# Recognition of the penicillinase repressor by an antibody Fv

A protein surface that mixes charged, hydroxyl-bearing and nonpolar side chains poses an awkward problem for a binder. Covering it displaces water, and each buried polar group loses partners that it previously had for free. The largely helical site considered here, on the bacterial penicillinase repressor, was such a surface, and the binder was an antibody Fv. All structures and binding outcomes below were computed predictions, and none was tested by experiment.

Target sequence: MVCGKLEIDILNSFWNLIEENEDRDISIQDIVDDLSANGIDRAYTTIKTVMDRLTVKSILVRYKVGKKFFYKATMNRREMALDAVQSVAEQFFNGSHIEMMKFIEHECQHLLV

Starting Fv: VH: QVQLVQSGAEVKKPGSSVKVSCKASGYSLDENDIHWVRQAPGQGLEWMGEIDPDAGIADYNQRFKGRVTITADESTSTAYMELSSLRSEDTAVYYCARAESIQIPALGIWGQGTLVTVSS VL: DIVMTQTPLSLSVTPGQPASISCRSSQSLLDLFGRNLLHWYLQKPGQSPQLLIYEVSNRFSGVPDRFSGSGSGTDFTLKISRVEAEDVGVYYCMQDFDLPPTFGQGTKLEIK

Modelled complex:
């Protein structure tokens, strides 16, 4: 599973907001406000459209409280990262996590500081 | 089954305003945005803006900034588009439209259109 | 704004023959998930637009399988394998990749 830049920004916003209070209901406006506070200014309806796409992908779940829609992430940051690692292994290493680890060890050592 | 029924044709003078209504019938306004698209006589389609009817928040095409206002009244299942400072170039058919579901994000449901004629 | 350019602007087709309409965007409509946010609409004479194809190649409910869409990035094509009399109207491509959504100029299809 691969997410675009804005989709990742939205998911990171979700994970940051629920780290403060796991039980909070998260609205579209909460995400818009958080992204704006971090220098990412996008129209409300753009953010809503992307969140609805993530709901179609089952990455988010949408629900109503009263007349307002709220969202929950179905995966935490760790679970999402594991899915991304699996995808990279399948796409570039024929599903071999061992070959992927060898690649990281040999080609990416200079990135370990 | 959702239908969008628009208000009737209007004739307006330059400098005035028009407010077109779009009523959802069969269901109340729901999670999907209501979009407004216009078509001048013999011309193509031009997107004007959209509103989230639950939040009451609209976004607009910048070429209409300051002249268009889109609102929604959830209690009557009706969205409105108001265009002010009318010019002859605003003569067009105005459509409201929405997606059928979030699974199919393109505009699958359209109103019948409202002709607005601006003439002196 | 993303400019959508359709060719041809007018098309006259003998019934039963194929038709092809091209749509080009001024920038890529491909998102990072490999989806192109490009849709096709038909406006029959005297009617509101109706959705034909969404996200390049998906037929909307009730659309005959003689309609198909293809393309990626900036170049998209709508094909009708066998044109019928009911296919008369103006065809529009539309992008909703960026705000504002924009339409092509339209392609008028007529029967010879």
């Amino acid at each position: 599973m691969v997410c675009g830049k804005l989709e990742i920004d939205i998911l990171n916003s979700f994970w940051n907001l629920i780290e403060e209070n796991e039980d909070r209901d998260i609205s579209i406006q909460d995400i818009v406000d958080d992204l704006s506070a971090n220098g990412i200014d996008r129209a409300y309806t753009t953010i809503k459209t992307v969140m609805d796409r993530l709901t179609v992908k089952s990455i988010l779940v949408r629900y109503k409280v009263g007349k307002k829609f709220f969202y929950k992430a179905t995966m935490n940051r760790r679970e999402m990262a594991l899915d991304a690692v699996q995808s990279v292994a399948e796409q570039f290493f024929n599903g071999s996590h061992i070959e992927m680890m060898k690649f990281i060890e040999h080609e990416c050592q200079h990135l370990l500081v | 089954q959702v239908q969008l029924v628009q208000s009737g044709a209007e004739v307006k003078k330059p400098g005035s305003s028009v407010k077109v209504s779009c009523k959802a019938s069969g269901y109340s306004l729901d999670e999907n945005d209501i979009h407004w698209v216009r078509q001048a006589p013999g011309q193509g389609l031009e997107w004007m803006g959209e509103i989230d009817p639950d939040a009451g928040i609209a976004d607009y095409n910048q070429r209409f900034k300051g002249r268009v206002t889109i609102t929604a009244d959830e209690s009557t299942s009706t969205a409105y588009m108001e265009l002010s400072s009318l010019r002859s170039e605003d003569t067009a058919v105005y459509y409201c439209a929405r997606a059928e579901s979030i699974q199919i994000p393109a505009l699958g449901i359209w109103g019948q259109g409202t002709l607005v004629t601006v003439s002196s | 704004d993303i400019v959508m350019t359709q060719t041809p602007l007018s098309l006259s087709v003998t019934p039963g023959q194929p038709a092809s309409i091209s749509c080009r965007s001024s920038q890529s409509l491909l998102d990072l998930f490999g989806r192109n946010l490009l849709h096709w609409y038909l406006q029959k004479p005297g009617q509101s637009p109706q959705l034909l194809i969404y996200e390049v190649s998906n037929r909307f409910s009730g659309v005959p399988d003689r309609f198909s869409g293809s393309g990626s990035g900036t170049d998209f094509t709508l094909k009708i394998s066998r044109v019928e009399a009911e296919d008369v109207g103006v065809y529009y491509c539309m992008q909703d990749f960026d705000l504002p959504p924009t339409f092509g100029q339209g392609t008028k299809l007529e029967i010879k």

Residues were numbered sequentially along each chain, not by an antibody scheme. Binder residues carry the prefix VH or VL, and those without a prefix belong to the target. Each step compared one mutation with the parent, meaning the best design up to that point.

In the starting model, CDR-H1 and CDR-H2 met target residues Y44, T45 and K48. CDR-H3 lay against D52, T55 and V56, while CDR-L1 reached R53, K57 and the target's N-terminal segment.

## 1. VH P105M

Relative to the parent, VH P105M made the Fv an approximately equivalent binder in the prediction. The CDR-H3 proline had no consistent contact with the target, whereas methionine rested against D52 and R53. Elsewhere, VL D96 gained a salt bridge to R53 and VH I102 lost its contact with T55. The gains and the loss may have offset each other, and the proline was kept.

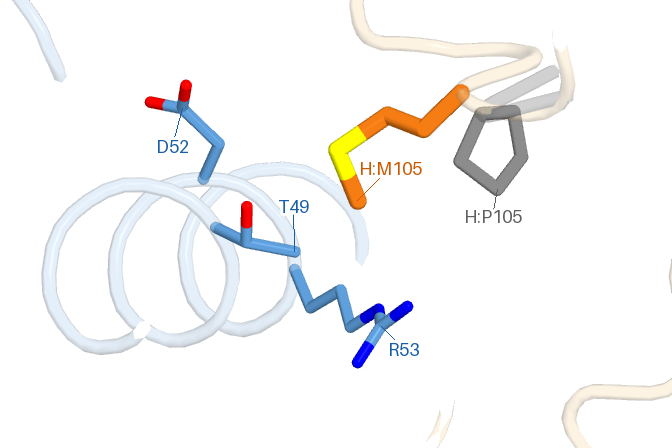
VH P105M near target T49, D52 and R53, with the old side chain in gray, the new one in orange and target residues in blue. Dashes in these pictures mark polar contacts in a single prediction; the text follows the consensus of the predictions, so the two can differ.

## 2. VH A55I

VH A55I was predicted to be affinity-reducing. The CDR-H2 alanine had sat against Y44, but with isoleucine the model gave no reliable pose. A larger, β-branched side chain may not have fitted where a methyl group met the tyrosine, although no new contacts were available to confirm this. Alanine stayed.

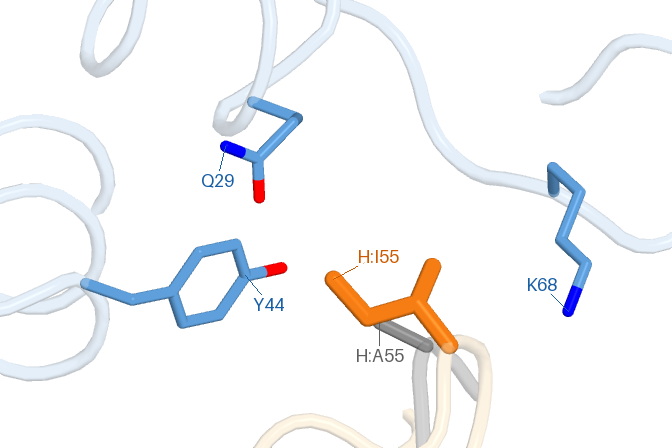
VH A55I with target Q29, Y44 and K68.

## 3. VL L37Y

With VL L37Y in place, the target was expected to be held more tightly. Leucine at this CDR-L1 position had leaned on R53, and tyrosine preserved that contact while adding a hydrogen bond to K57. An aromatic ring tipped with a hydroxyl plausibly suited these two basic residues, offering a broad surface to one and an acceptor to the other.

VL D31 also gained a salt bridge to K57, though it came near the like-charged E7, and VL D96 gained a backbone hydrogen bond to R53. Contacts of VH D54 with F69 and of VH Q103 with V56 were lost. This variant became the parent.

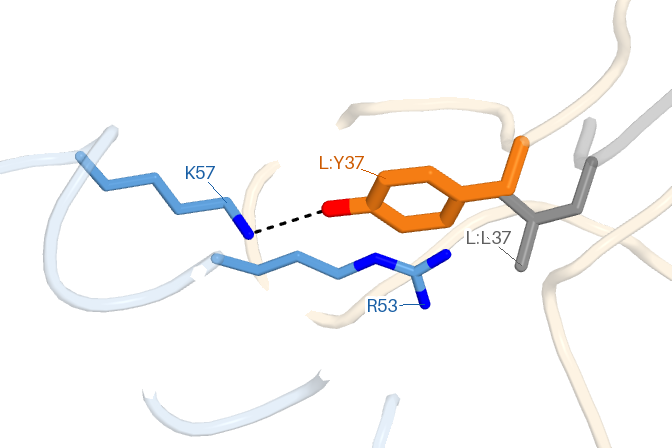
VL L37Y with target R53 and K57.

## 4. VL Y37E

When VL Y37E was made, predicted binding went down. Glutamate stayed against R53 and formed a salt bridge with it, but the hydrogen bond to K57 disappeared, and VL R35 now lay close to that lysine's positive charge. Pairing with one basic residue apparently did not make up for a ring that engaged both. Tyrosine was retained.

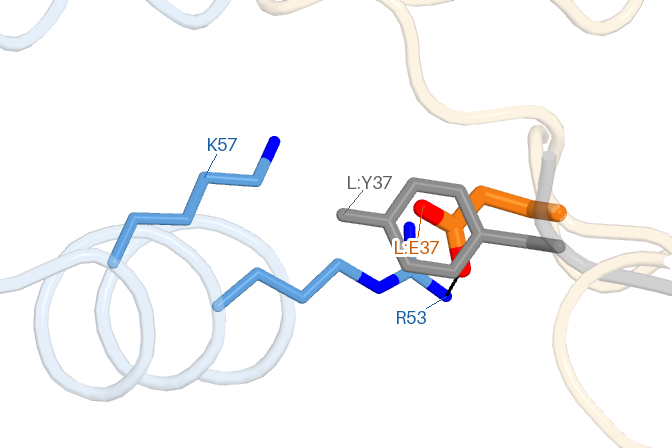
VL Y37E with target R53 and K57.

## 5. VL L99Q

Compared with the parent, VL L99Q gave a better predicted binder. The CDR-L3 leucine had only grazed A43 and T46, whereas glutamine formed a hydrogen bond to T45. An amide probably matched this hydroxyl-rich patch better than a hydrocarbon did. The neighbouring VL F97 and VL D98 also came into contact with C3, and the mutation was carried forward.

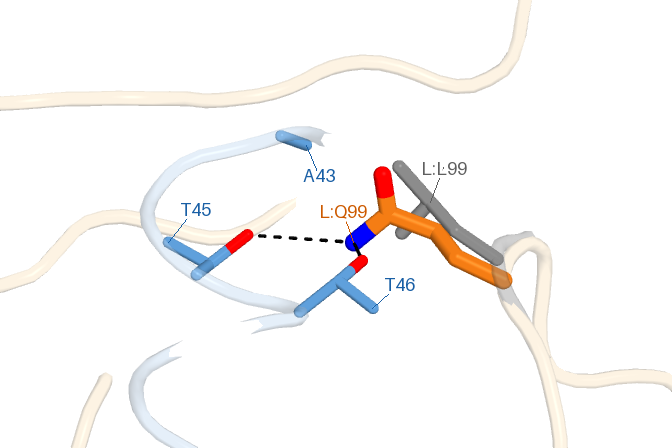
VL L99Q with target A43, T45 and T46.

## 6. VH D54E

VH D54E was computed to be roughly affinity-neutral. The CDR-H2 aspartate had made only glancing contact with K64, K67 and F69. Glutamate, longer by one methylene, lay against K67 and hydrogen-bonded to the backbone of K68. The cost of ordering a more flexible side chain may have absorbed the benefit, and the parent was unchanged.

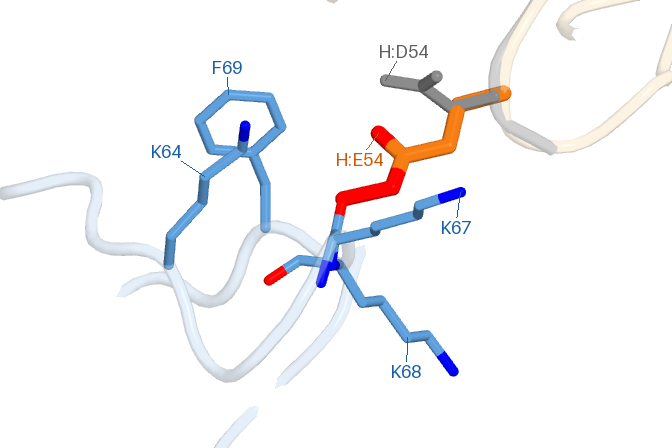
VH D54E with target K64, K67, K68 and F69.

## 7. VH D59L

With VH D59L, the modelled hold on the target was far weaker. In the parent, this CDR-H2 aspartate touched A43 and T45 and made hydrogen bonds to the backbone of Y44 and T45, as well as to the T45 side chain. Leucine has a similar branched shape but no side-chain acceptors, and the variant could not be placed with confidence. Loss of the polar network was the likely cause, and the mutation was dropped.

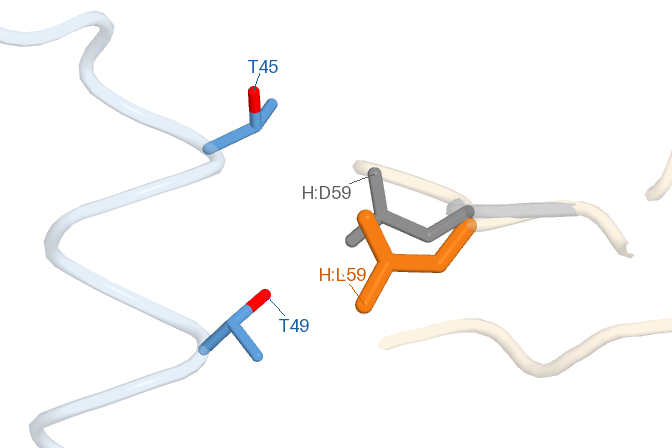
VH D59L with target T45 and T49, the old binder superimposed on the new pose.

## 8. VH L29M

On introducing VH L29M, predicted binding stayed about level. Neither side chain at this CDR-H1 position made a lasting contact with the target, so one hydrophobic residue seemed to serve as well as the other. VL D98 lost its contact with C3 at no evident cost. Leucine was kept.

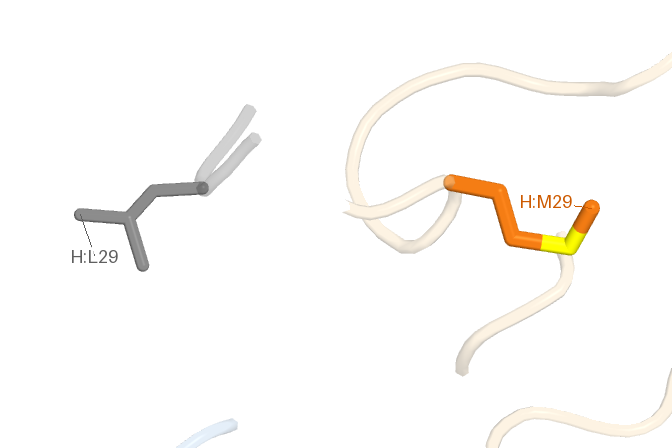
VH L29M, the old binder superimposed on the new pose, with no target residue near enough to be drawn.

## 9. VH D52W

Against the parent, VH D52W made the Fv a much poorer predicted binder. This CDR-H2 aspartate had nestled against Y44 and K48, with a hydrogen bond to the first and a salt bridge to the second. No dependable pose emerged with tryptophan. The mutation removed a charge and added considerable bulk, and either could have been responsible. Aspartate remained.

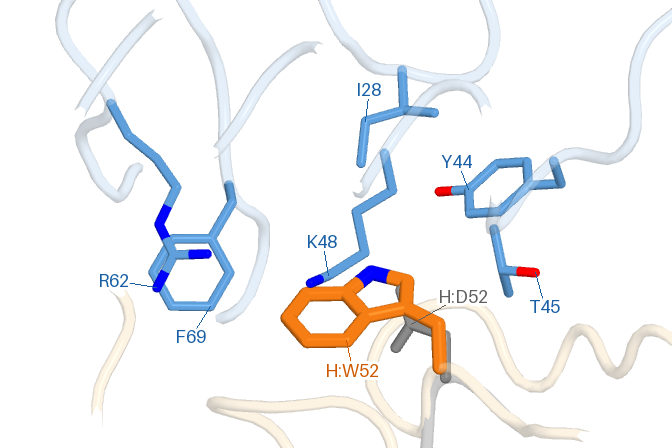
VH D52W with target I28, Y44, T45, K48, R62 and F69.

## 10. VH D59P

The prediction classed VH D59P as strongly affinity-reducing. Like leucine, proline could not reproduce the aspartate's hydrogen bonds to Y44 and T45, and again the binding geometry was uncertain. Proline may also have strained the backbone, but two large losses with such different replacements pointed to the missing carboxylate. The parent stood.

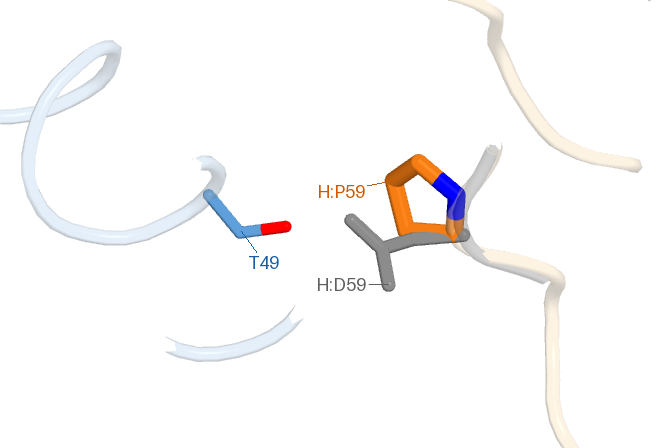
VH D59P with target T49, the old binder superimposed on the new pose.

## 11. VL Y37S

An Fv carrying VL Y37S was expected to hold the target more weakly. Serine only brushed R53 and made no hydrogen bond to K57. A hydroxyl alone thus appeared insufficient without the ring that carried it outward and covered the arginine. Tyrosine was again retained.

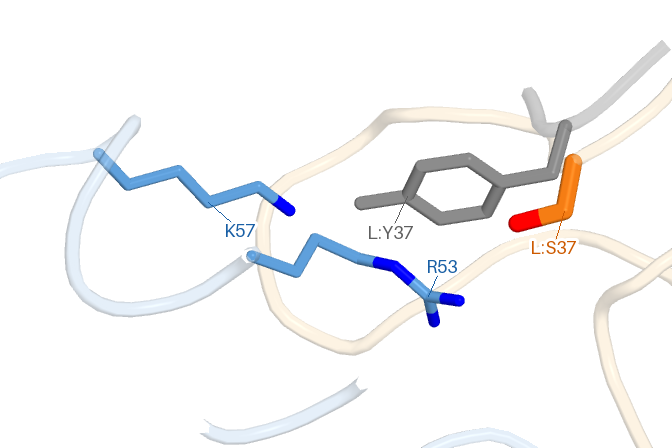
VL Y37S with target R53 and K57.

## 12. VL R35T

When VL R35T was made, computed binding went up. The CDR-L1 arginine had lain against K57, one cationic side chain beside another, whereas threonine formed a hydrogen bond with that lysine. A small, neutral acceptor was presumably the more compatible neighbour. Packing of VH D33 against K48 and of VL D98 against C3 was lost, but the variant still became the parent.

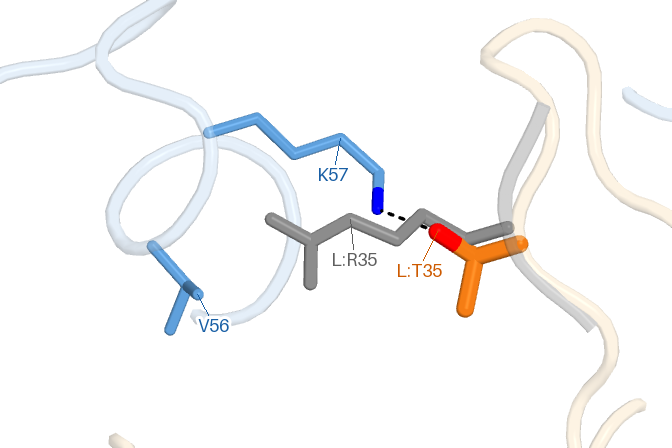
VL R35T with target V56 and K57.

## 13. VH D33N

Relative to the parent, VH D33N yielded a binder of similar predicted strength. The CDR-H1 aspartate had formed a salt bridge with K48, and asparagine replaced it with a hydrogen bond and close packing. A formal charge therefore seemed dispensable here, perhaps because VH D52 also offered one to the same lysine. The mutation was not adopted.

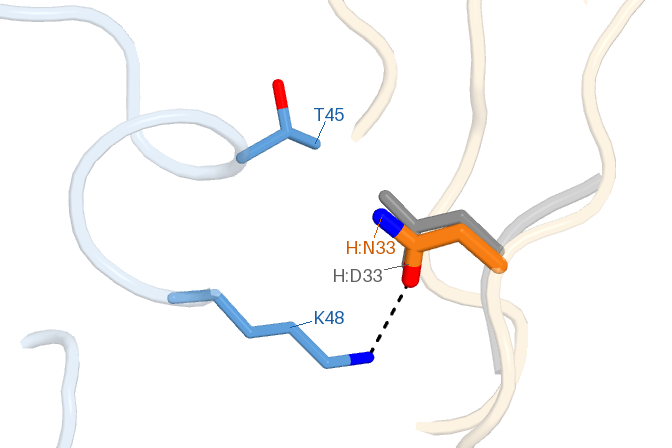
VH D33N with target T45 and K48.

## 14. VL F33Y

VL F33Y was modelled as essentially affinity-neutral. The CDR-L1 phenylalanine had sat among E7, L54, K57, I59 and M80. Tyrosine kept all of these contacts except that with M80, and its hydroxyl found no hydrogen-bond partner on the target. The shared ring probably did the work, and phenylalanine stayed.

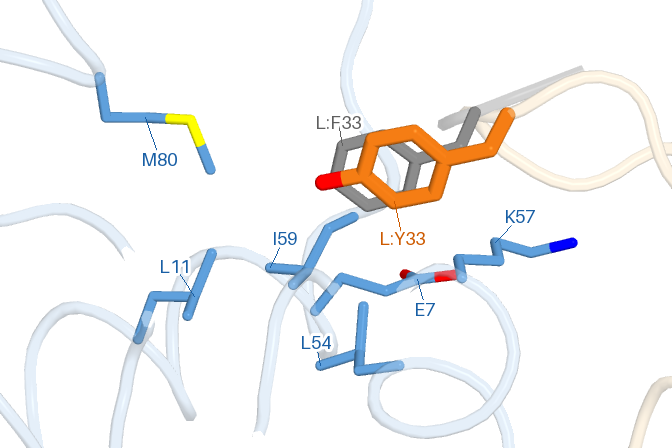
VL F33Y with target E7, L11, L54, K57, I59 and M80.

## The resulting Fv and the preferences of the site

The best design of the series carried VL R35T + VL L37Y + VL L99Q. It was predicted to bind far better than the starting Fv, although its interface was modelled with only moderate confidence.

Final Fv: VH: QVQLVQSGAEVKKPGSSVKVSCKASGYSLDENDIHWVRQAPGQGLEWMGEIDPDAGIADYNQRFKGRVTITADESTSTAYMELSSLRSEDTAVYYCARAESIQIPALGIWGQGTLVTVSS VL: DIVMTQTPLSLSVTPGQPASISCRSSQSLLDLFGTNYLHWYLQKPGQSPQLLIYEVSNRFSGVPDRFSGSGSGTDFTLKISRVEAEDVGVYYCMQDFDQPPTFGQGTKLEIK

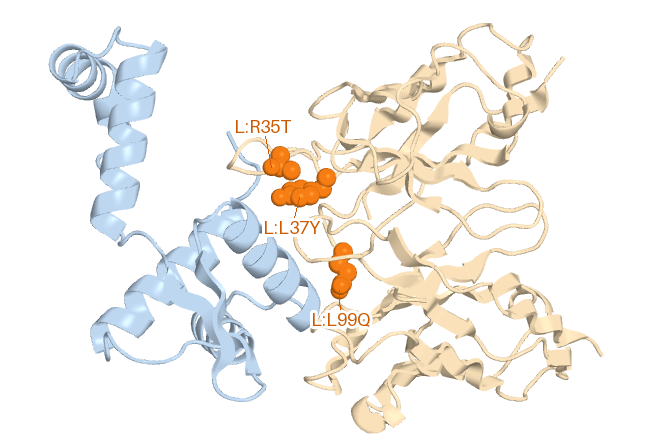
The whole final complex, with the target in pale blue, the binder in pale orange and the side chains that differ from the start as orange spheres.

On the heavy chain, the predictions favored compact side chains around Y44, T45 and K48. These were aspartate at VH 52 to link Y44 with K48, aspartate at VH 59 to accept hydrogen bonds from Y44 and T45, and alanine over isoleucine at VH 55. Changes at VH 29, VH 33, VH 54 and VH 105 made little difference, even when they added contacts.

On the light chain, they favored neutral hydrogen-bonding residues of suitable reach: tyrosine at VL 37 to span R53 and K57, threonine at VL 35 beside K57, and glutamine at VL 99 for T45. Either phenylalanine or tyrosine served at VL 33. The predictions argued against arginine next to K57, against glutamate or serine in place of the VL 37 ring and, most strongly, against trading the VH 52 or VH 59 carboxylate for a bulky or nonpolar side chain.